# Nanobody designs against a serine aminopeptidase S33 domain-containing protein

Target sequence, from Pseudomonadota (possibly one domain of the protein): MAERRKFTIPGPAGALEGVVHLPEGEPRAIAVVAHPLPIDGGTMDNKVVTTLTNTFVDLGCAAFRFNFRGVGGSAGEFTGGDGELDDLIAVAHFAYDQFGDLPLILSGFSFGGNVAARAAQSLKPRHLVLVGPAVHRFAAPMTELSSDMPHVAQETLLIHGEKDEIVSLADVLVWAAPQQFPVVVVPDTGHFFHKRLPLLASLVRRHFEGVAL

Starting nanobody (VHH) sequence: QVQLQQSGGGLVQAGGSLRLSCAASGRTSSIAVMGWFRQAPGKEREFVGGIAWGSRYTTYADSVRGRFTISRDDAKATVYLQMNSLKPEDTAVYYCATNDDGALIELPRFYDIWGQGTQVTVSS

The predicted pose of the binder on its target:
């Protein structure tokens, strides 16, 4: 039975709030999950974010979800990615302070996937788990992201809905092709994984079966 | 379950103002976004603007930016659409809507719960 603990830490733009989900016994790894676009209503309580977080705690991770600057109880204002990158890095450092030098999983949905991929450049996680990641800086709705999503060096699980109307599957495939890793495409599925959240959890869980985190 | 009850609207001369209300009832704590849409006769439903609860942001379609303002009253679980400098082109049935995805999307098909609609008629 997973325990949940609220936290508030000093972030780069002031307070950052979040929730850590604790597994039974000693955590095997740390997972940090980034939420979708704040100006479109994204928060740490987004259903994809909570599905990922719950899946990581079931895998034995101390799993963190948090609100980017300007969301909920987190201070500051939306920056389009640069500040949110700094926020994610701050949460990851806090996680290391709490649990020590454990393997790190970074994860994100949509905008949060873009930020997670950027954070991987410096945090160098063992694994990266991306769901419908925003690969271009001009993702809808009329929001300018501060950076295109960079290529990643990490073992990456990327899951995308076939009928995603927010982030084009074609754009994700173009982004993934030079890196020669697969994209897991879920048929008949939109950006938010309506009626597919159990399948999403299953795909993530199966990816890590027998894997030393 | 969430229900949305709209009020306001009516007939106004060009250049005038109206305020529309969208009152939520039921499990209002589950509402993360509220979108406003409009449908003119013979046209498809189009996005007007919206508000994100948790992130404190509003957004507007270009056609209404600077003239329309969205606000909320948390105590009453009510969202308002203040429409100023109204034009005959603003004549439409206006709808408020929300979804379980917690995402403010400019496409009507992403919204599960709709208000009943309010007619706004702007005469020249």
């Amino acid at each position: 039975m997973a325990e949940r603990r609220k936290f508030t830490i000093p972030g780069p733009a002031g307070a950052l709030e979040g929730v850590v989900h604790l597994p039974e016994g000693e955590p095997r790894a740390i997972a940090v999950v980034a939420h979708p676009l704040p100006i479109d209503g994204g928060t740490m309580d987004n259903k994809v974010v909570t599905t990922l977080t719950n899946t990581f705690v079931d895998l034995g991770c101390a799993a963190f979800r948090f609100n980017f600057r300007g969301v909920g109880g987190s201070a500051g204002e939306f920056t389009g990615g640069d500040g949110e990158l700094d926020d994610l890095i701050a949460v990851a450092h806090f996680a290391y302070d709490q649990f020590g030098d454990l393997p790190l999983i970074l994860s994100g949905f949509s905008f949060g996937g873009n930020v997670a991929a950027r954070a991987a450049q410096s945090l160098k996680p063992r694994h990266l788990v991306l769901v419908g990641p925003a690969v271009h800086r001009f993702a809808a709705p009329m929001t300018e992201l501060s950076s295109d999503m960079p290529h990643v060096a990490q073992e990456t699980l990327l899951i995308h809905g076939e009928k995603d109307e927010i982030v084009s599957l074609a754009d994700v495939l173009v982004w993934a092709a030079p890196q020669q890793f697969p994209v897991v495409v879920v048929p008949d599925t939109g950006h938010f994984f309506h009626k597919r959240l159990p399948l999403l959890a299953s795909l993530v869980r199966r990816h890590f079966e027998g894997v030393a985190l | 379950q969430v229900q949305l009850q709209q009020s306001g609207g009516g007939l106004v001369q060009a250049g005038g103002s109206l305020r529309l209300s969208c009152a939520a009832s039921g499990r209002t704590s589950s509402i993360a976004v509220m979108g406003w849409f409009r449908q003119a006769p013979g046209k498809e439903r189009e996005f007007v603007g919206g508000i994100a609860w948790g992130s404190r942001y509003t957004t507007y379609a270009d056609s209404v930016r600077g003239r329309f303002t969205i606000s909320r009253d948390d105590a009453k679980a009510t969202v308002y659409l203040q429409m100023n400098s109204l034009k005959p082109e603003d004549t439409a049935v206006y709808y408020c809507a929300t979804n379980d995805d917690g995402a403010l999307i400019e496409l009507p098909r992403f919204y599960d719960i709709w208000g009943q609609g309010t007619q706004v008629t702007v005469s020249s």

The site lay mostly on target loops. The binder's CDR2 met the target around Pro38, Ile39, Gly70 to Gly72 and Phe78, while its CDR3 met target Asp40, Glu165, Ile166 and Phe192. Residues are numbered sequentially along each chain, without an antibody numbering scheme.

None of these binders was made or assayed, so all structures and binding effects are predictions. Each design made one replacement in the best design so far and was compared with it.

## 1. Asp101→Arg

Binder Asp101, in CDR3, rested against target Phe192. Probably, replacing it with arginine left the binder holding the target far less tightly. The variant could not be placed reliably on the target. A long, positive side chain may have been a poor fit where a short acid had sat, and the replacement was dropped.

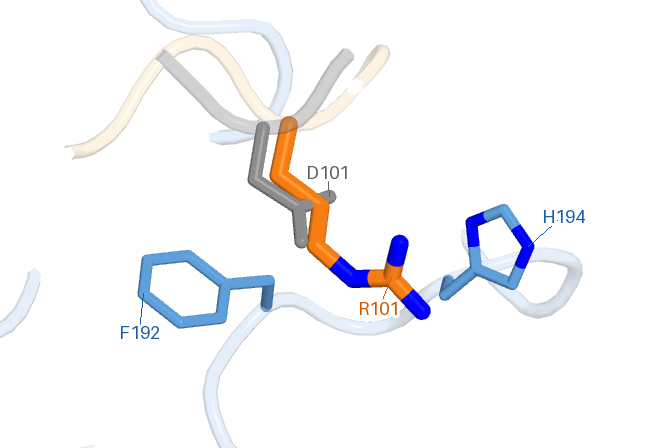
Asp101→Arg near target Phe192 and His194, with the old side chain in gray, the new one in orange and target residues in blue. Dashes in these pictures mark polar contacts in a single prediction; the text follows the consensus of the predictions, so the two can differ.

## 2. Ser55→Leu

Binder Ser55, in CDR2, hydrogen-bonded to the backbone of target Pro38 and lay against Pro38 and Val71. Modeling suggested that, with leucine here, the binder lost much of its affinity. No dependable complex emerged, perhaps because leucine was too bulky for the space between these target loops. Serine stayed.

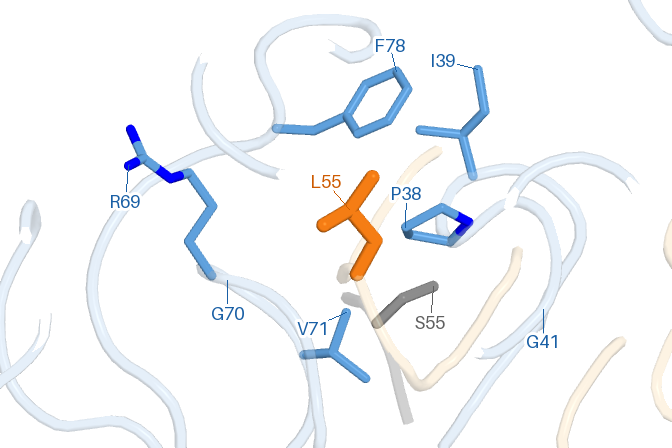
Ser55→Leu with target Pro38, Ile39, Gly70, Val71 and their neighbors.

## 3. Phe110→Met

Binder Phe110, in CDR3, sat against target Glu165, Ile166 and Phe192. For the complex, methionine here was predicted to be an affinity-reducing change. It only grazed Glu165 and Ile166 and no longer met Phe192. A flexible chain, though hydrophobic, apparently could not supply the broad face of an aromatic ring, and phenylalanine was kept.

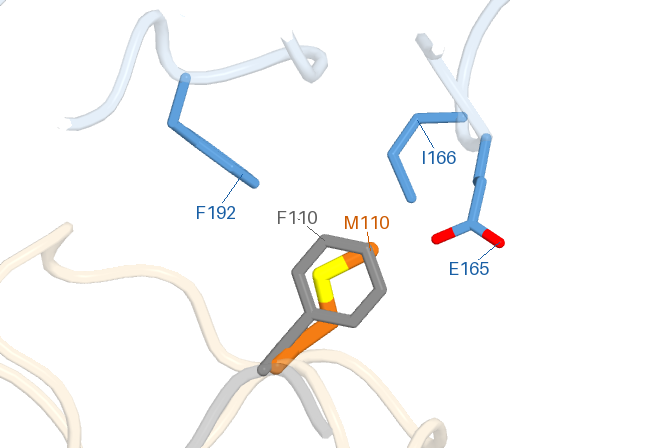
Phe110→Met with target Glu165, Ile166 and Phe192.

## 4. Asp101→Gln

This design exchanged binder Asp101, which touched target Phe192, for glutamine. The variant was expected to be less able to bind the target. Glutamine still touched Phe192, so the contacts did not explain the loss. Together with the arginine result, it suggested a preference for aspartate's short length, its negative charge or both. Aspartate remained.

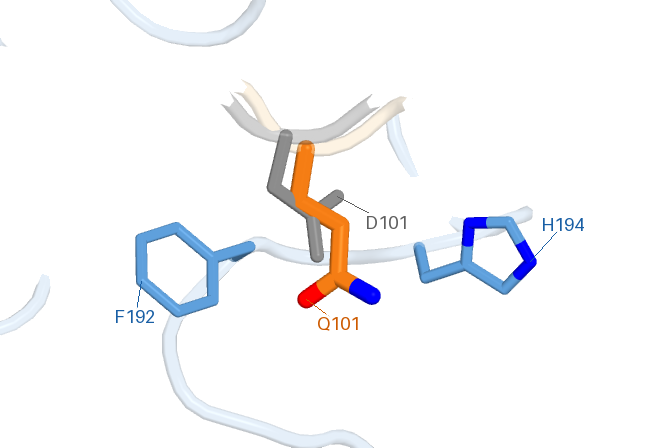
Asp101→Gln with target Phe192 and His194.

## 5. Arg109→Val

Binder Arg109, in CDR3, formed a salt bridge with target Glu165. Valine in its place probably left the binder gripping the target less tightly. It made no lasting contact, and binder Tyr57 also came away from target Pro38. A short, uncharged side chain cannot pair with glutamate, which was the likely cost. Arginine was retained.

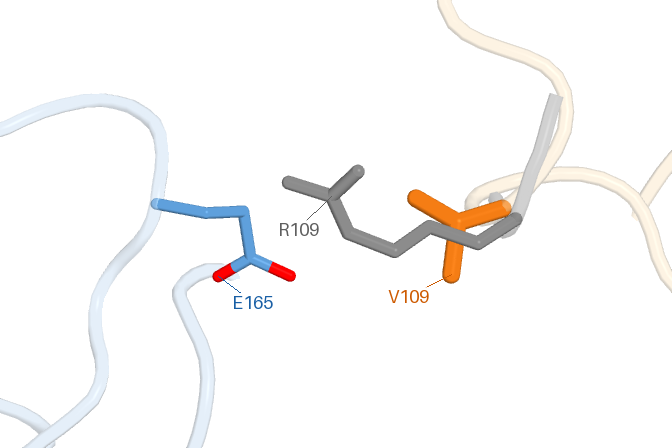
Arg109→Val with target Glu165.

## 6. Phe110→Val

Valine replaced binder Phe110, whose ring met target Glu165, Ile166 and Phe192. Modeling suggested that the binder lost affinity. Valine merely brushed Phe192, and binder Ile105 lost its own contact with that residue. The ring may therefore have both covered the target and supported neighboring parts of CDR3. The replacement was discarded.

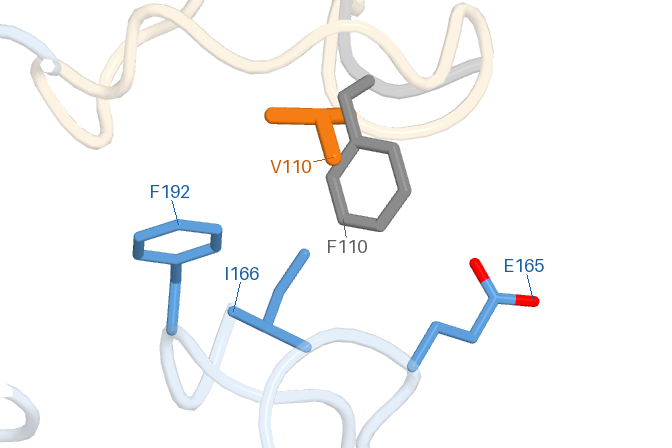
Phe110→Val with target Glu165, Ile166 and Phe192.

## 7. Ser55→Thr

Binder Ser55, with its hydrogen bond to target Pro38 and its contact with Val71, became threonine. In the modeled complex, this was a roughly affinity-neutral change. Threonine lacked the hydrogen bond but nestled against target Pro38, Gly41 and Val71, while binder Arg109 added close contact with target Glu165. A small, uncharged side chain seemed acceptable, with packing perhaps offsetting the lost bond. With no clear gain, serine stayed.

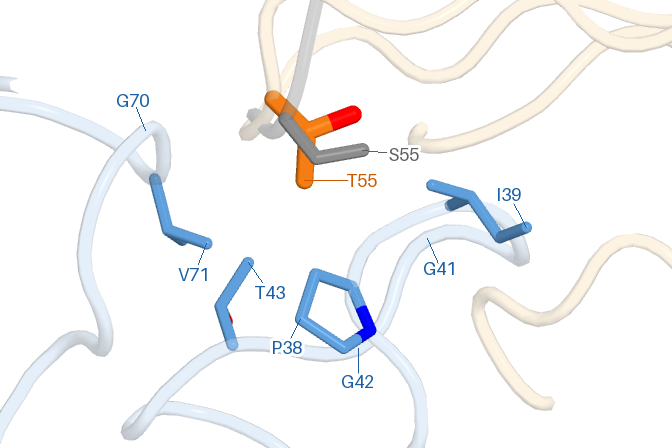
Ser55→Thr with target Pro38, Gly41, Val71 and their neighbors.

## 8. Gly54→Ala

Binder Gly54, in CDR2, shared a backbone-to-backbone hydrogen bond with target Gly72. The alanine variant was predicted to be better able to bind the target. That bond survived, although binder Arg56 lost its hydrogen bond to target Gly72, and binder Tyr57 lost its contact with target Pro38 and its hydrogen bond to the target Phe78 backbone.

These contacts did not account for the gain. Alanine allows fewer backbone conformations than glycine, so it may have steadied the loop. This became the best design so far, and Ala54 was carried forward.

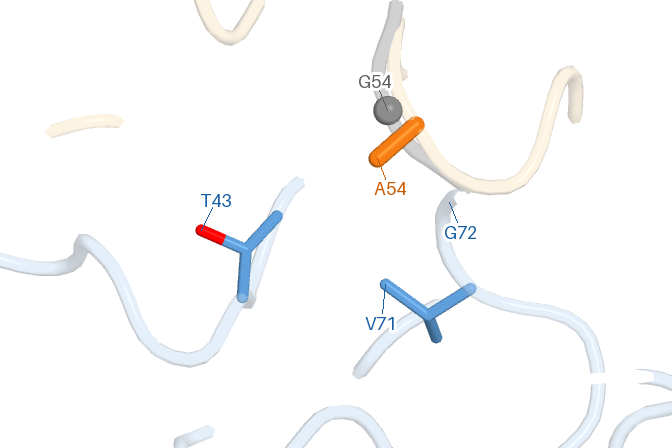
Gly54→Ala with target Thr43, Val71 and Gly72.

## 9. Ser55→Tyr

In the Ala54 background, binder Ser55 still hydrogen-bonded to the backbone of target Pro38. Probably, tyrosine here left the binder attached much less tightly. Its position on the target was uncertain. Tyrosine has a hydroxyl too, but carries it on a large ring that presumably overfilled the space, as leucine may have done. It was not adopted.

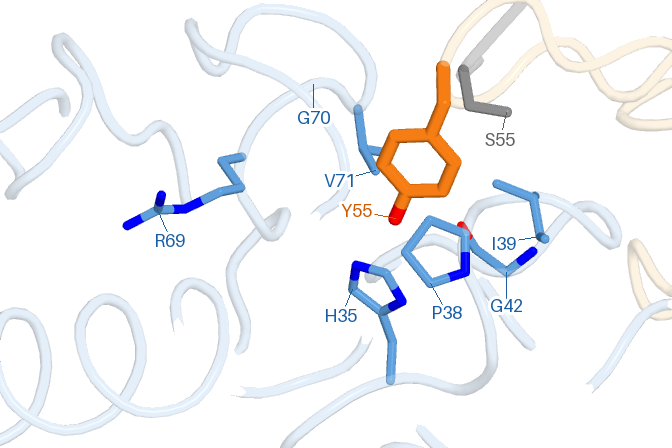
Ser55→Tyr laid onto the earlier design's pose, with target Pro38, Ile39, Val71 and their neighbors.

## 10. Leu107→Arg

Binder Leu107, in CDR3, had no persistent contact with the target. Modeling suggested that, upon replacement with arginine, the binder gained affinity. Arg107 hydrogen-bonded to the backbone of target Glu165. Its long side chain apparently brought a hydrogen-bond donor within reach, and positive charge may have suited this acidic spot. The variant, with Ala54 and Arg107, became the best design so far and the basis for what followed.

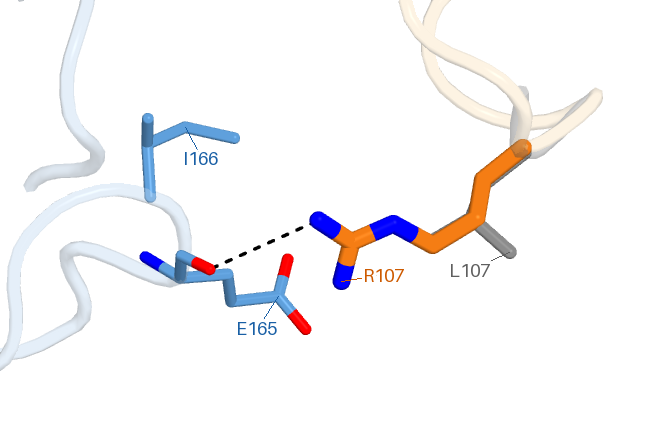
Leu107→Arg with target Glu165 and Ile166.

## 11. Ala52→Asn

Binder Ala52, in CDR2, lightly touched the target loop from Pro38 to Gly41. Asparagine here was computed to be a strongly affinity-reducing change. The model found no convincing binding arrangement. Alanine's light contact may have reflected a close fit with little room to spare, and it was kept.

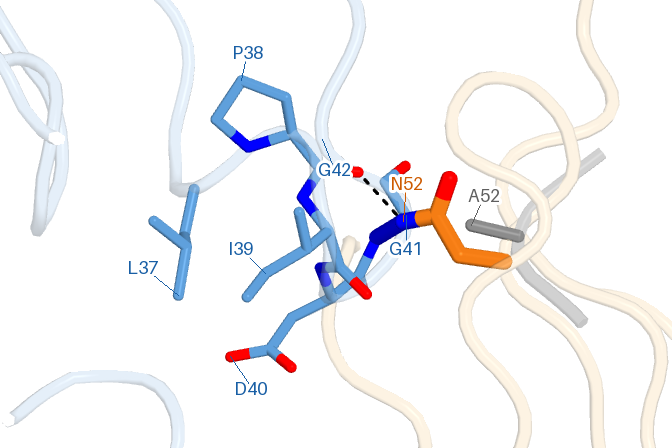
Ala52→Asn with the target loop from Leu37 to Gly42.

## 12. Tyr57→Leu

Binder Tyr57, in CDR2, lay against target Ile39. The leucine variant was expected to be less able to bind the target. Leucine touched both Pro38 and Ile39 of the target, so the contacts alone did not explain the decline. A flat aromatic ring may have covered this nonpolar surface better than a branched chain. Tyrosine stayed.

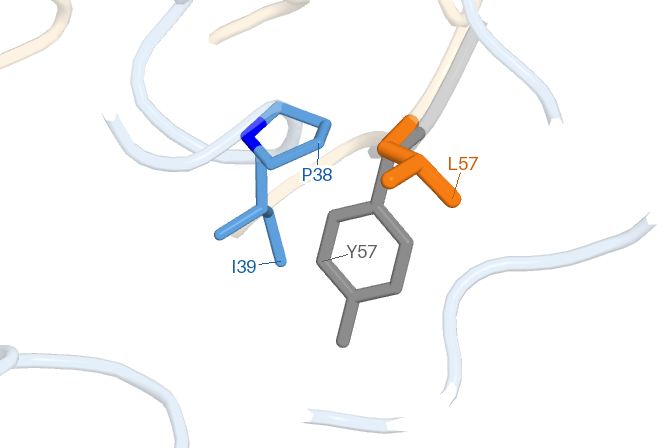
Tyr57→Leu with target Pro38 and Ile39.

## 13. Ala52→Pro

Proline replaced binder Ala52, which skimmed target Pro38 through Gly41. This probably left the binder holding the target far less tightly. Proline pressed against target Gly41, and binder Ser55 lost its hydrogen bond to the target Pro38 backbone. The ring's extra bulk or its backbone constraint may have shifted CDR2 out of place. The replacement was dropped.

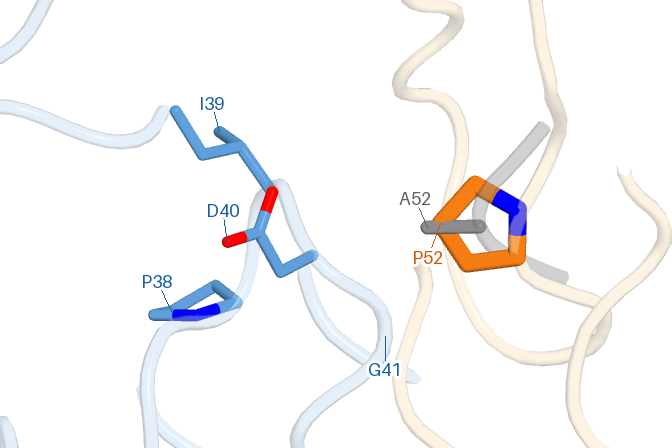
Ala52→Pro with target Pro38, Ile39, Asp40 and Gly41.

## 14. Ser55→Asp

Binder Ser55, hydrogen-bonded to the backbone of target Pro38, was changed to aspartate. Modeling suggested a large loss of affinity. No trustworthy complex was obtained. Aspartate is fairly small, but it would have put a negative charge beside backbone carbonyls and nonpolar side chains. Given that threonine was tolerated, the position seemed to need both small size and neutrality. Serine remained.

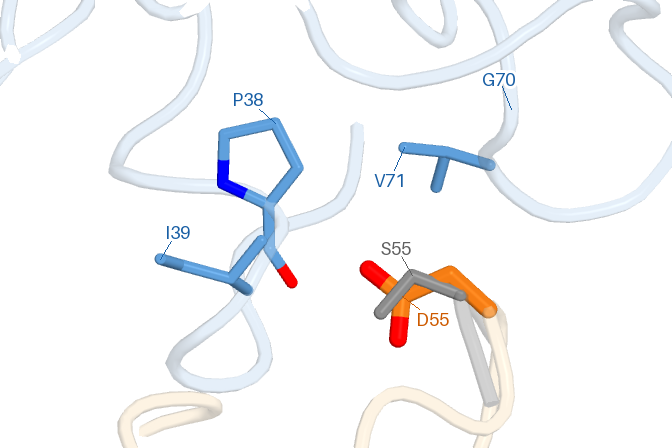
Ser55→Asp laid onto the earlier design's pose, with target Pro38, Ile39, Gly70 and Val71.

## 15. Phe110→Tyr

In the best design so far, binder Phe110 contacted target Glu165 and Phe192. Tyrosine here was predicted to be an essentially affinity-neutral change. It stayed against Phe192 and hydrogen-bonded to Glu165. Set beside methionine and valine, this suggested that the aromatic ring mattered most. The new bond may only have repaid the cost of removing water from the polar groups. Phenylalanine was retained.

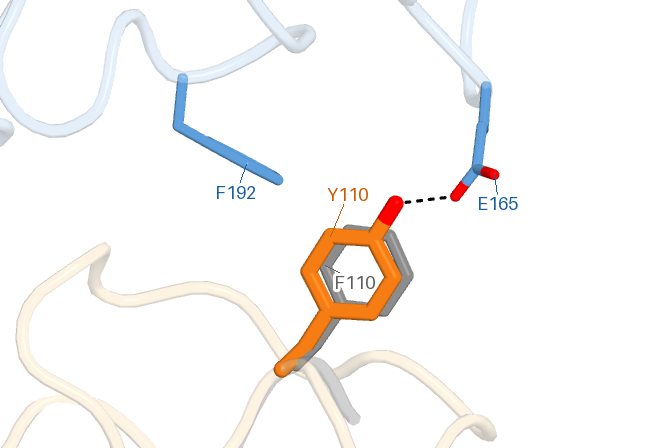
Phe110→Tyr with target Glu165 and Phe192.

## 16. Asp100→Thr

Binder Asp100, in CDR3, made only glancing contact with Lys47, on a target helix. The threonine variant was predicted to be less able to bind the target. Threonine grazed Lys47 too, and binder Asp101 gained contact with target His194. However, binder Leu104 lost both its backbone hydrogen bond and its packing with target Asp40, and binder Ile105 left target Phe192. Aspartate may have helped hold CDR3 in shape, or been attracted to the lysine, and it was kept.

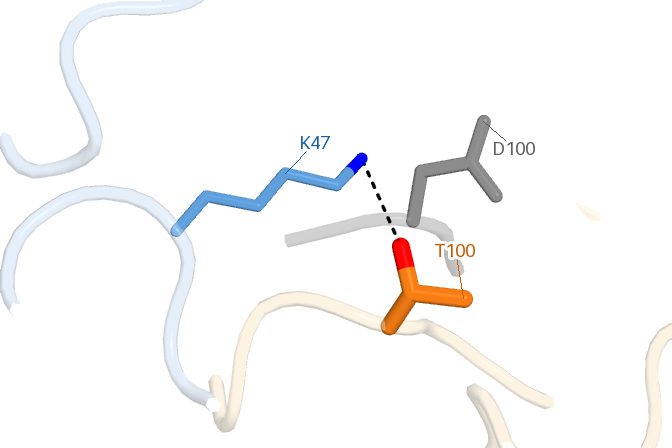
Asp100→Thr with target Lys47.

## 17. Ala52→His

Histidine took the place of binder Ala52, at the edge of target Pro38 through Gly41. Probably, this left the binder bound much less tightly. The variant had no well-defined placement on the target. As with asparagine and proline, a side chain larger than alanine seemed not to fit against this loop. Alanine stayed.

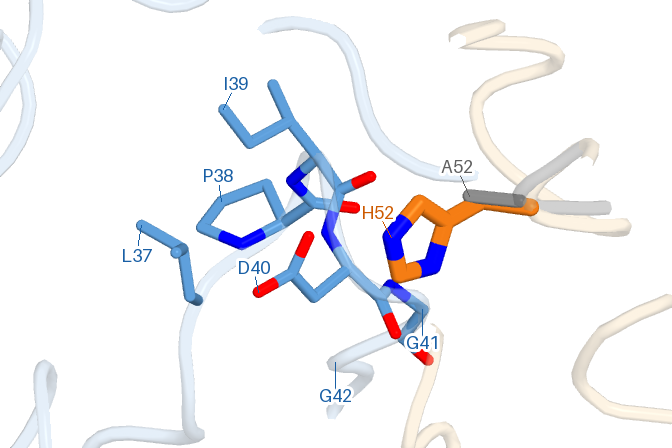
Ala52→His laid onto the earlier design's pose, with the target loop from Leu37 to Gly42.

## 18. Tyr57→Lys

Binder Tyr57, resting on target Ile39, was replaced with lysine. Modeling suggested that the binder lost a great deal of affinity. The complex could not be modeled with confidence. Lysine removed the ring, as leucine had, and also brought charge to a nonpolar surface, which may explain its larger penalty. It was not adopted.

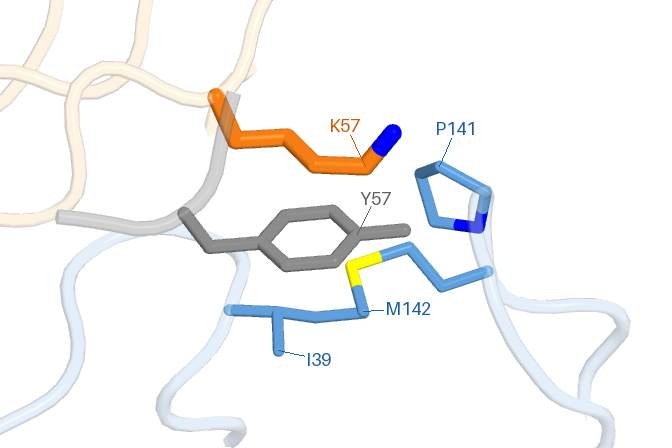
Tyr57→Lys with target Ile39, Pro141 and Met142.

## The resulting design

The best design overall was design 10, carrying Gly54→Ala and Leu107→Arg. It was predicted to bind far better than the starting nanobody, and its interface was modeled with confidence.

Final sequence: QVQLQQSGGGLVQAGGSLRLSCAASGRTSSIAVMGWFRQAPGKEREFVGGIAWASRYTTYADSVRGRFTISRDDAKATVYLQMNSLKPEDTAVYYCATNDDGALIERPRFYDIWGQGTQVTVSS

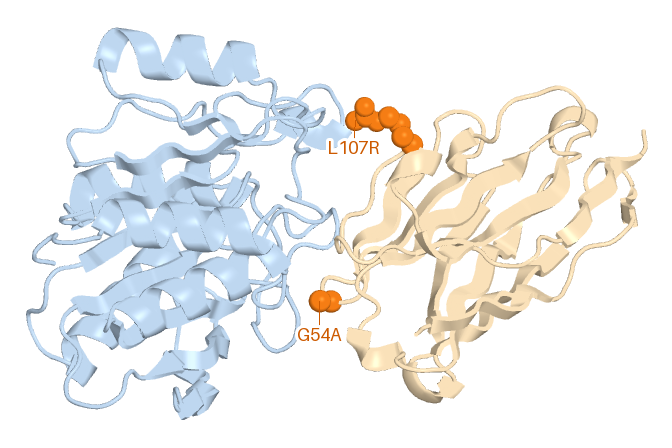
The whole final complex, with the target in pale blue, the binder in pale orange and the side chains that differ from the start as orange spheres.

## What this target wants from a binder

In CDR2, the predictions favored small residues close to the target loops: alanine at binder position 52, alanine at 54 with its backbone bonded to target Gly72, and serine or threonine at 55 beside target Pro38. Binder position 57 did best with tyrosine over target Ile39.

In CDR3, they favored an aromatic ring at binder position 110, joining binder Ala103 and Ile105 around target Phe192. Arginines at binder positions 107 and 109 engaged the backbone and side chain of target Glu165, respectively. Aspartate was preferred at binder positions 100 and 101, with Asp101 touching target Phe192 and hydrogen-bonding to His194 in the final model. Binder Leu104 lay against target Asp40 and bonded to its backbone, though it was never varied.

The predictions argued most strongly against larger residues at binder position 52, bulk or negative charge at 55, lysine at 57 and arginine at 101. They also disfavored giving up the rings at 57 and 110, the salt bridge at 109 or the aspartate at 100.